The target is an anti-sigma factor antagonist from Anaerosporomusa subterranea. Its binding site is a mostly helical surface, with a few adjoining loop residues, where hydrophobic side chains are bordered by polar and charged ones. The binder is a nanobody, numbered sequentially along its chain. All structures and binding outcomes here are computed, not measured.

Target sequence: MNGNLRVEGEQVVLTVGGDFQGRNAADVRDALIECLQNGHHSIVVDLTDVSAINATGLGVLISIQQRLESLDGKLSLQGVNNSLKQVFERTRLCQTFGI

Starting nanobody: QVQLVESGGGLVQAGGSLRLSCAASGFTSSINIMHWYRQAPGKEREWVAAILIGIGSTHYADSVKGRFTISRDNAKNTVYLQMNSLKPEDTAVYYCNVTLLDDDGELYDYWGQGTQVTVSS

The two are predicted to dock like this:
């Protein structure tokens, strides 16, 4: 898994290593699904080291958020830089992901 | 070619209801967020509501919370705005908007031509 996974209180924090697209997006999706299967329903995705996201990366976040909402869980983001924040602002996803 | 077609506007008395529809076609990406905006006479266009097409999460401007509901048809790219307890202040042209992020990381905005909603007192 690219990046690291840590527990912070009731939350699991997954740090994404590299741009959130292509194979890295698939690896992140698989890691998030594993967190869900292990019973973690409060998840933070840390994008501090991420400078780019595409439709595949955004789709992973949306898909996992959908699953978490059905489980009364939440997915939130942290470490979103200005360029990535514009993606979330223009798509109106800031409130969805707590940024 | 992406197209957005709004319908369902009209004249209604205060306290009444209307349901707007926005039909989207021509999208090549599976990830879409659909919005409703409105523009009242003499005012700037303002955001009203949003829905994530794939996930179904909804968000609302404070001025419409509890009165308006955005929803979608899961079988097609059609989004609805159910407007209840309408007030004269809701009178505006309502616009459908889609913002897409593509595979190259580029953002695109698409707008419909709008549908008039008039709420009489």
């Amino acid at each position: 898994m690219n990046g690291n996974l840590r527990v912070e209180g009731e939350q699991v924090v997954l740090t994404v290593g590299g741009d959130f697209q292509g194979r890295n997006a698939a690896d992140v999706r698989d890691a998030l699904i594993e967190c869900l299967q292990n019973g973690h329903h409060s998840i933070v995705v840390d994008l501090t080291d991420v400078s780019a996201i595409n439709a595949t990366g955004l789709g992973v976040l949306i898909s996992i958020q959908q699953r978490l909402e059905s489980l009364d869980g939440k997915l939130s983001l942290q470490g979103v830089n200005n360029s990535l924040k514009q993606v979330f602002e223009r798509t109106r996803l800031c409130q969805t992901f707590g940024i | 070619q992406v197209q957005l077609v709004e319908s369902g506007g009209g004249l209604v008395q205060a306290g009444g209801s209307l349901r707007l529809s926005c039909a989207a076609s021509g999208f090549t990406s599976s990830i879409n967020i659909m919005h409703w905006y409105r523009q009242a006479p003499g005012k700037e266009r303002e955001w009203v509501a949003a829905i994530l097409i794939g996930i179904g999460s909804t968000h609302y401007a404070d001025s419409v919370k509890g009165r308006f509901t955005i929803s979608r048809d899961n079988a097609k790219n059609t989004v609805y705005l159910q407007m209840n307890s309408l007030k004269p202040e809701d009178t505006a042209v309502y616009y459908c908007n889609v913002t897409l992020l593509d595979d190259d990381g580029e953002l695109y905005d698409y707008w419909g031509q709008g549908t008039q909603v008039t709420v009489s007192s």

Each variant mutates the binder and is compared with the best design so far, initially the starting nanobody.

Variant L100N replaces a CDR3 leucine that has no steady target contact. Predicted affinity increases, and the mutation is kept. N100 makes no steady contact either, but elsewhere binder H59 gains target R92 and binder I31 gains target A55, while some CDR2 and CDR3 contacts lapse. Any benefit is probably indirect, perhaps through loop shape.

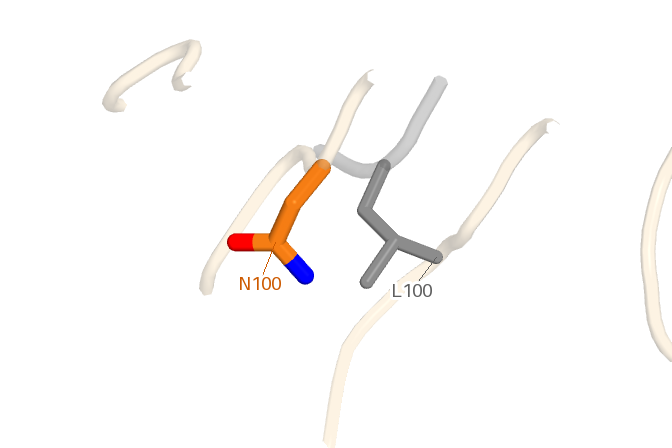
Close-up of L100N, with the old side chain gray and the new one orange; target residues, blue in the close-ups, are too distant to be drawn here. These views use one predicted model apiece and draw its polar contacts as dashes; some don't hold up in repeat predictions, and the text doesn't count them.

S30G/D103Y changes a CDR1 serine that grazes target A55 and a CDR3 aspartate whose backbone hydrogen-bonds to target N54. Carrying both, the binder improves in predicted binding, and both are retained. G30 still only grazes A55, and binder H59 loses target R92. Y103 keeps the backbone bond and adds packing on target A55 and T56, a plausible source of the gain, although neither mutation is tested alone.

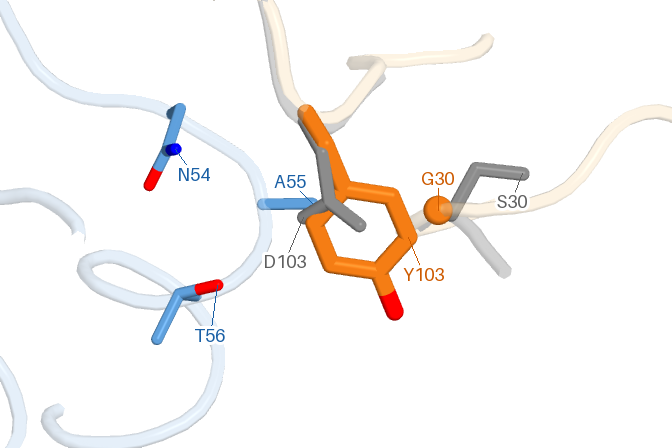
S30G/D103Y with target N54, A55 and T56.

L101P/D102G alters CDR3, where L101 lies against target N54, A55, L58 and V87, and D102 pairs backbone to backbone with A55. Given these mutations, the model expects greatly diminished binding. No reliable pose emerges. Removing the leucine while changing the backbone preferences of adjacent residues may undo the loop's fit.

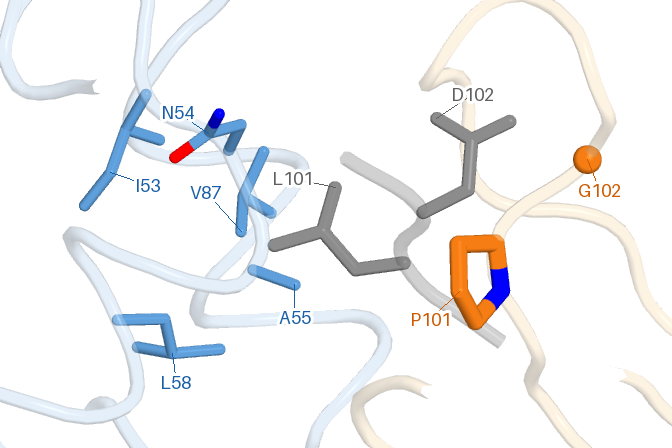
L101P/D102G laid onto the earlier design's pose, with target I53, N54, A55, L58 and V87.

Here I31S/L52D is examined. In CDR1, I31 contacts target A55 and L58; in CDR2, L52 contacts target I62. Predicted binding is greatly diminished, and the binder cannot be placed with confidence. A small polar residue and a charged one are presumably poor partners for this hydrophobic surface, though their effects cannot be separated.

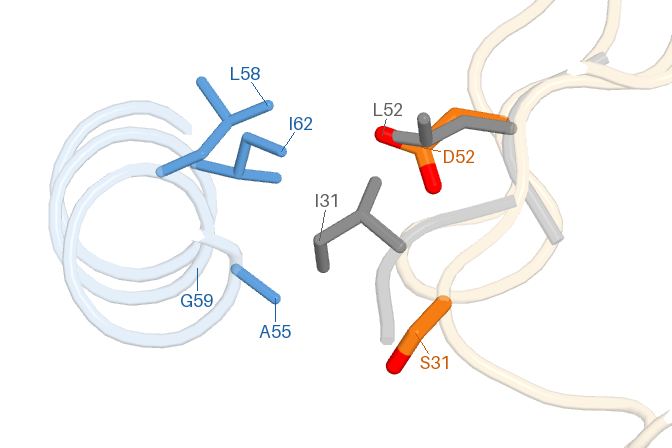
I31S/L52D laid onto the earlier design's pose, with target A55, L58, G59 and I62.

Variant I31F enlarges the CDR1 side chain resting on target A55 and L58. Predicted affinity decreases. F31 keeps both contacts and also reaches target I62 and T91, so lost contacts do not explain the result. The ring may fit this space less comfortably than isoleucine.

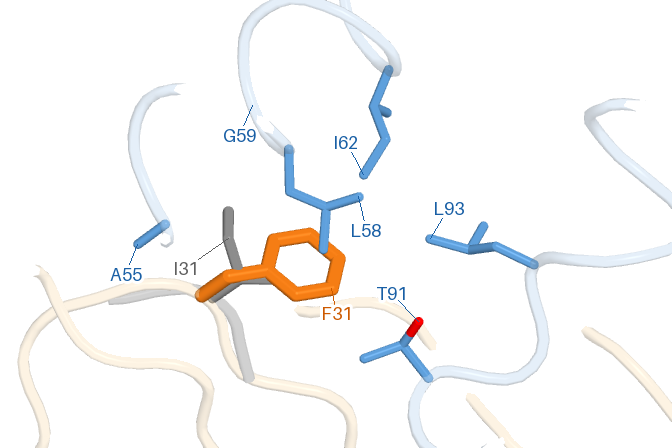
I31F with target A55, L58, G59, I62, T91 and L93.

L101F/Y103P replaces the leucine on target N54, A55, L58 and V87, and the tyrosine on target A55 and T56. With this pair, the binder is severely impaired in predicted binding. F101 retains the leucine's partners and adds target I53, while P103 keeps the backbone bond to N54 but loses the tyrosine's packing. That loss, crowding by the phenyl ring or a proline-constrained loop could each contribute.

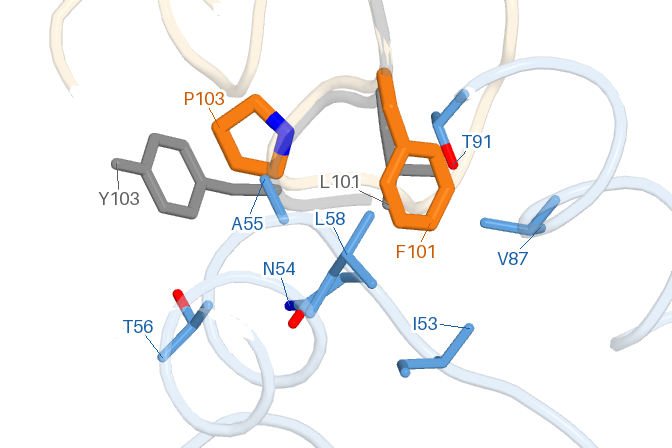
L101F/Y103P with target I53, N54, A55, T56, L58, V87 and T91.

D102P/L107N changes the aspartate bonded through its backbone to target A55 and a CDR3 leucine lying on target V87 and R90. The model expects much weaker binding and finds no dependable pose. Proline cannot donate a backbone hydrogen bond, and asparagine lacks leucine's nonpolar surface; either could be responsible.

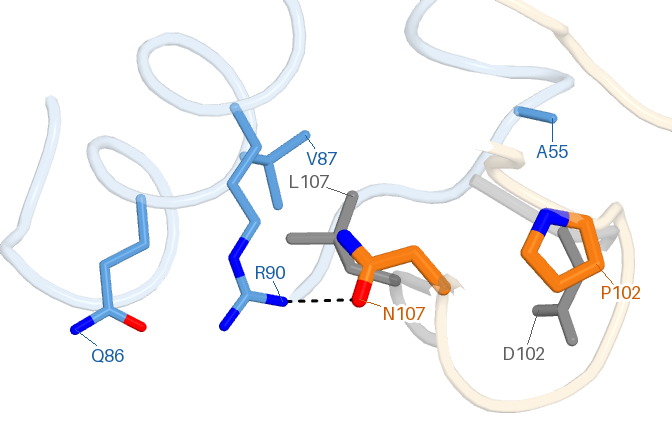
D102P/L107N with target A55, Q86, V87 and R90.

Next, S57R is examined, at a CDR2 position with no steady target contact. Predicted binding is enhanced, and the mutation is carried forward. R57 forms a salt bridge with target E69, and binder H35 gains a hydrogen bond to the backbone of target R90. Arginine's length and positive charge likely let it reach an acid that serine cannot.

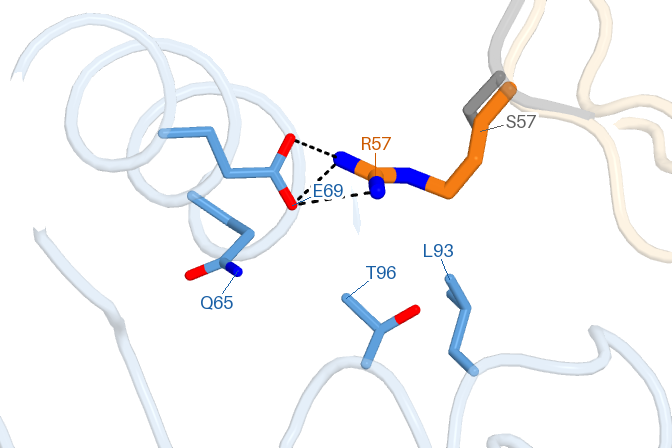
S57R with target Q65, E69, L93 and T96.

Variant D102M changes only the residue whose backbone pairs with target A55. Predicted affinity falls sharply. The backbone bond survives, so the contacts do not account for the fall. Aspartate may stabilize the CDR3 turn, or its charge may suit the start of the target helix at A55.

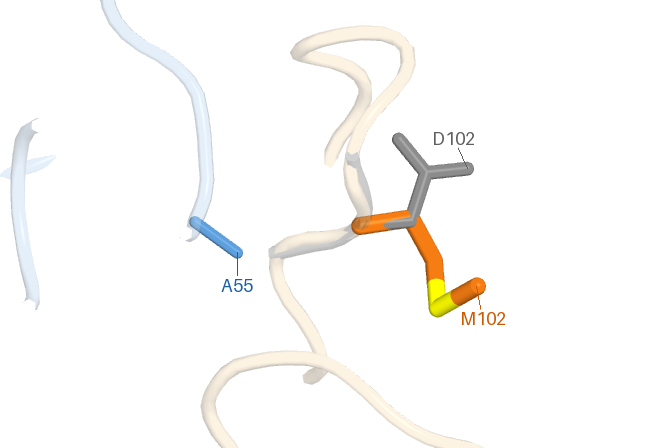
D102M with target A55.

L107I substitutes an isomer for the leucine, which in the best design so far touches target Q86, V87 and R90. Carrying it, the binder is impaired in predicted binding. I107 keeps V87 and R90 but loses Q86, and binder H35 loses its bond to R90. Branching next to the backbone may compromise the fit.

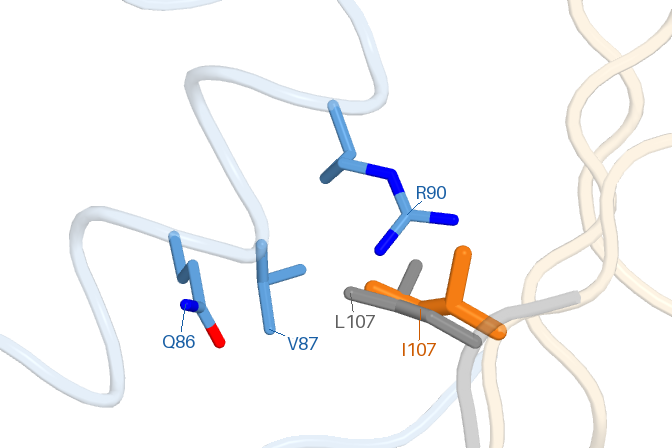
L107I with target Q86, V87 and R90.

R57N replaces the arginine paired with target E69. Given this mutation, the model expects diminished binding. N57 hydrogen-bonds to target Q66 instead, and the bond from binder H35 to target R90 disappears. A short neutral side chain appears to be no substitute for the charge pair.

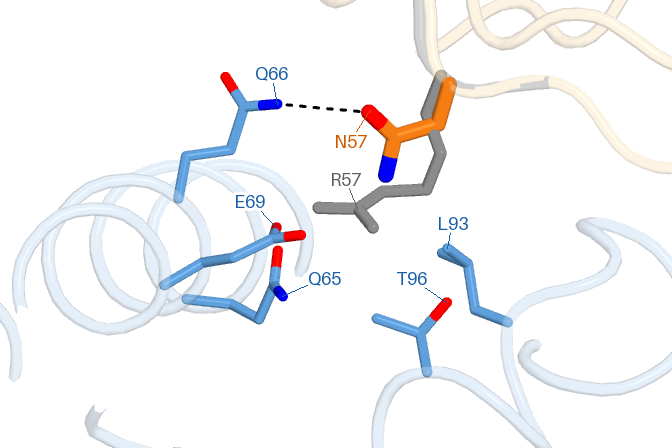
R57N with target Q65, Q66, E69, L93 and T96.

In I33L/D109Q, the residues examined are a CDR1 isoleucine on target T91 and a CDR3 aspartate salt-bridged to target R90. Predicted binding is diminished. L33 still contacts T91, but Q109 only brushes R90; binder H35 also loses its bond to R90, while binder H59 gains one to target T96. The lost salt bridge is a likely cause, although it is not isolated.

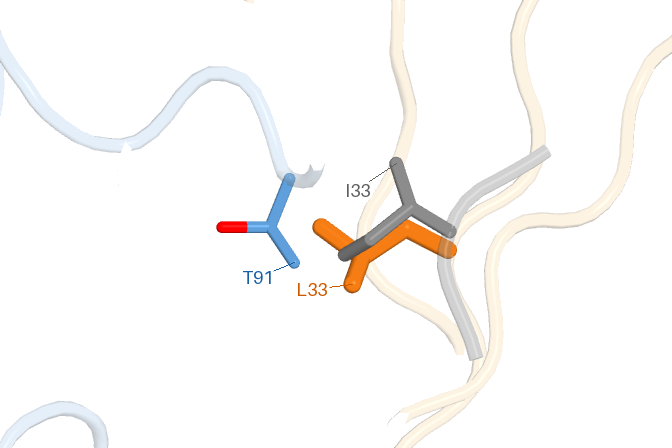
I33L with target T91.

Variant L52R/I55W changes two CDR2 residues that touch target I62, with I55 also touching target Q66. Predicted affinity decreases. W55 keeps both contacts and adds hydrogen bonding to Q66, whereas R52 leaves I62 for target L93, and the bond from binder H35 to target R90 is lost. Placing a charge among hydrophobic residues may outweigh the new bonding, or tryptophan may be too bulky.

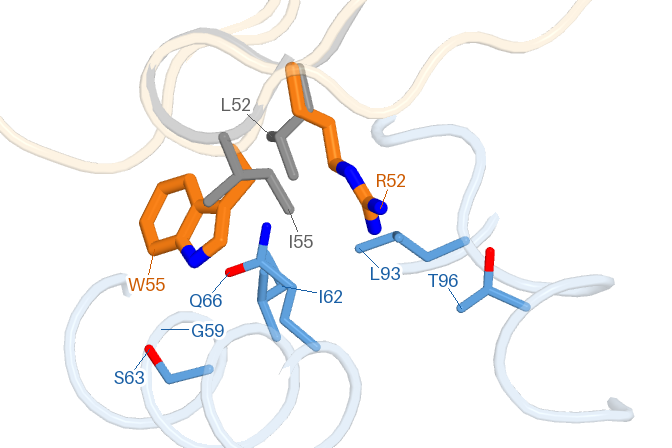
L52R/I55W with target G59, I62, S63, Q66, L93 and T96.

I33V/L52F shortens the residue on target T91 and enlarges the one on target I62. With both mutations, the binder improves in predicted binding and becomes the best design so far. V33 retains T91, and F52 spans target I62, T91 and L93, while binder I55 loses I62. The ring plausibly covers this patch more fully, perhaps using room left by valine, but the pair is only tested together.

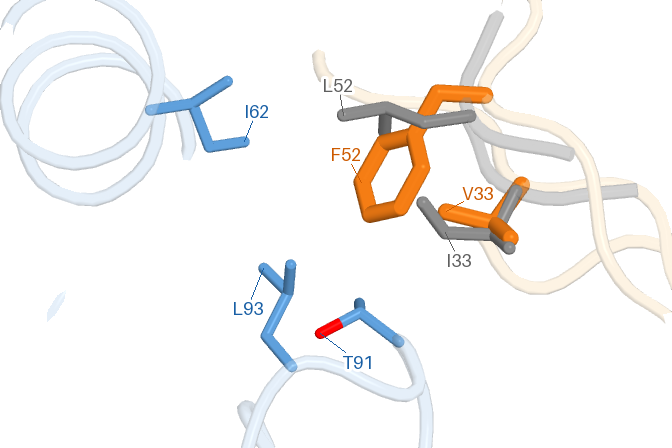
I33V/L52F with target I62, T91 and L93.

F52G/R57N removes the ring on target I62, T91 and L93, along with the arginine that now bonds to both target E69 and T96. The model expects greatly diminished binding. G52 has no steady contact and N57 only skims L93, although binder I55 regains I62. R57N alone carried a smaller penalty in an earlier background, suggesting that the missing ring adds to the loss.

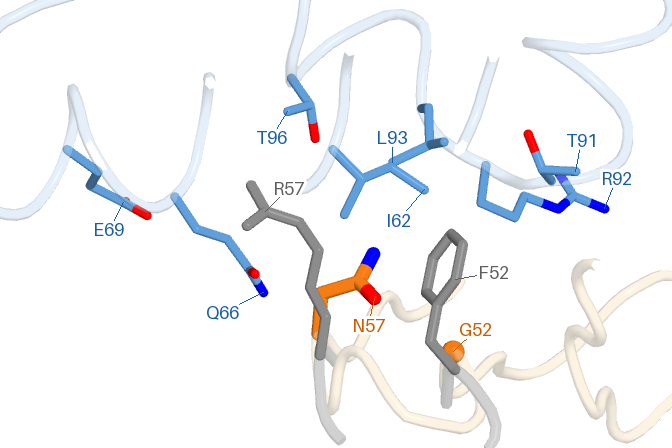
F52G/R57N with target I62, Q66, E69, T91, R92, L93 and T96.

Here L107M is examined, where leucine currently contacts target V87 and R90. Predicted binding is essentially unaffected, and leucine stays. M107 keeps both contacts. Methionine, like leucine and unlike isoleucine, is unbranched next to the backbone, which may be why it is tolerated.

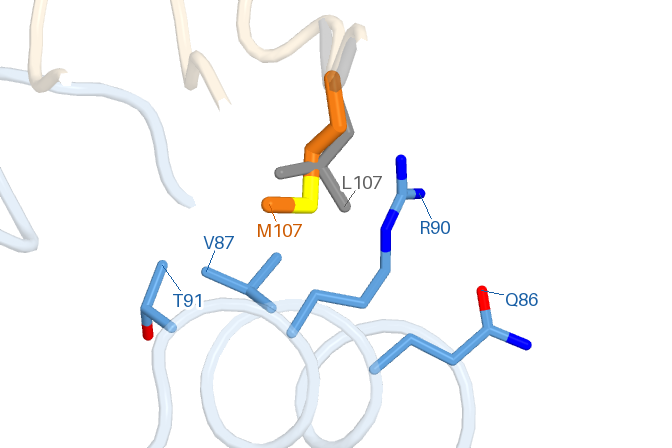
L107M with target Q86, V87, R90 and T91.

Variant F52Y/D104S adds a hydroxyl to the ring on target I62, T91 and L93, and replaces a CDR3 aspartate that grazes target N54. Predicted affinity roughly matches the best design so far, and neither mutation is kept. Y52 preserves the packing and adds a hydrogen bond to the T91 backbone, while S104 remains peripheral. The bond may merely repay the cost of removing water from the hydroxyl.

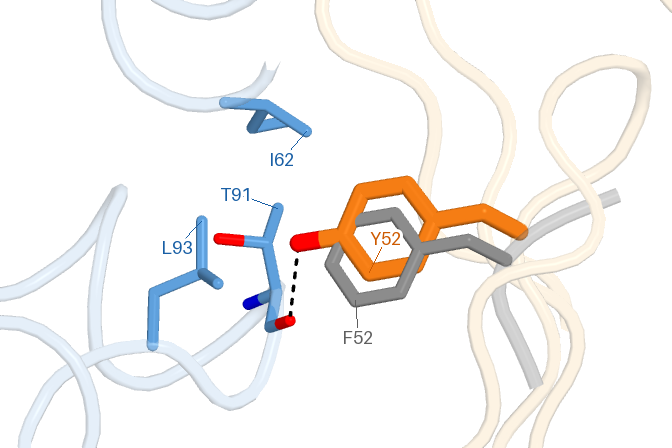
F52Y with target I62, T91 and L93.

The best design overall carries S30G/I33V/L52F/S57R/L100N/D103Y. It has a confidently modelled interface and far better predicted binding than the starting nanobody.

Final nanobody: QVQLVESGGGLVQAGGSLRLSCAASGFTSGINVMHWYRQAPGKEREWVAAIFIGIGRTHYADSVKGRFTISRDNAKNTVYLQMNSLKPEDTAVYYCNVTNLDYDGELYDYWGQGTQVTVSS

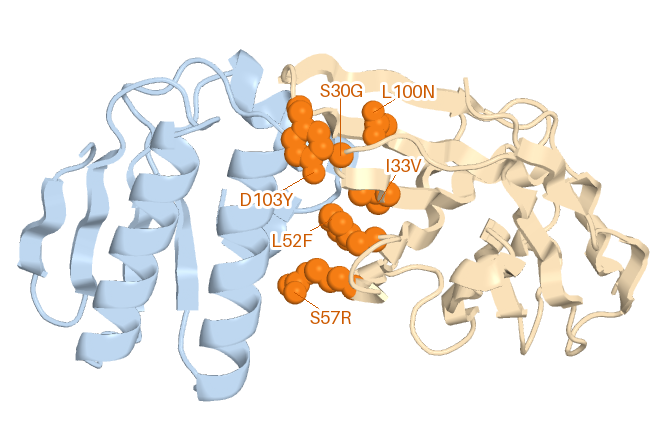
The whole final complex, with the target pale blue, the binder pale orange and side chains that differ from the start as orange spheres.

For this target, the predictions favor closely fitted hydrophobic packing bordered by complementary charges. Binder I31 and L101 supply aliphatic side chains around target A55 and L58, with L101 extending to V87. Target I62, T91 and L93 appear to suit phenylalanine or tyrosine at binder position 52, alongside valine at 33, and target V87 and R90 accept leucine or methionine at binder position 107. At the edges, the favored arrangement pairs binder R57 with target E69 and binder D109 with target R90. Binder D102 and Y103 make backbone bonds to target A55 and N54, respectively, and the aspartate side chain seems to matter as well. Binder H35 bonds to the target R90 backbone, and framework Y37 and W47 meet target R92, though none of these three is varied.

The predictions disfavor binder F31, N57, M102 and I107, each tested alone. On weaker evidence from paired mutations, they also argue against serine at binder position 31, charge or glycine at 52, phenylalanine at 101, proline at 101 to 103, asparagine at 107 and loss of the acid at 109. Additional contacts do not by themselves ensure better predicted binding.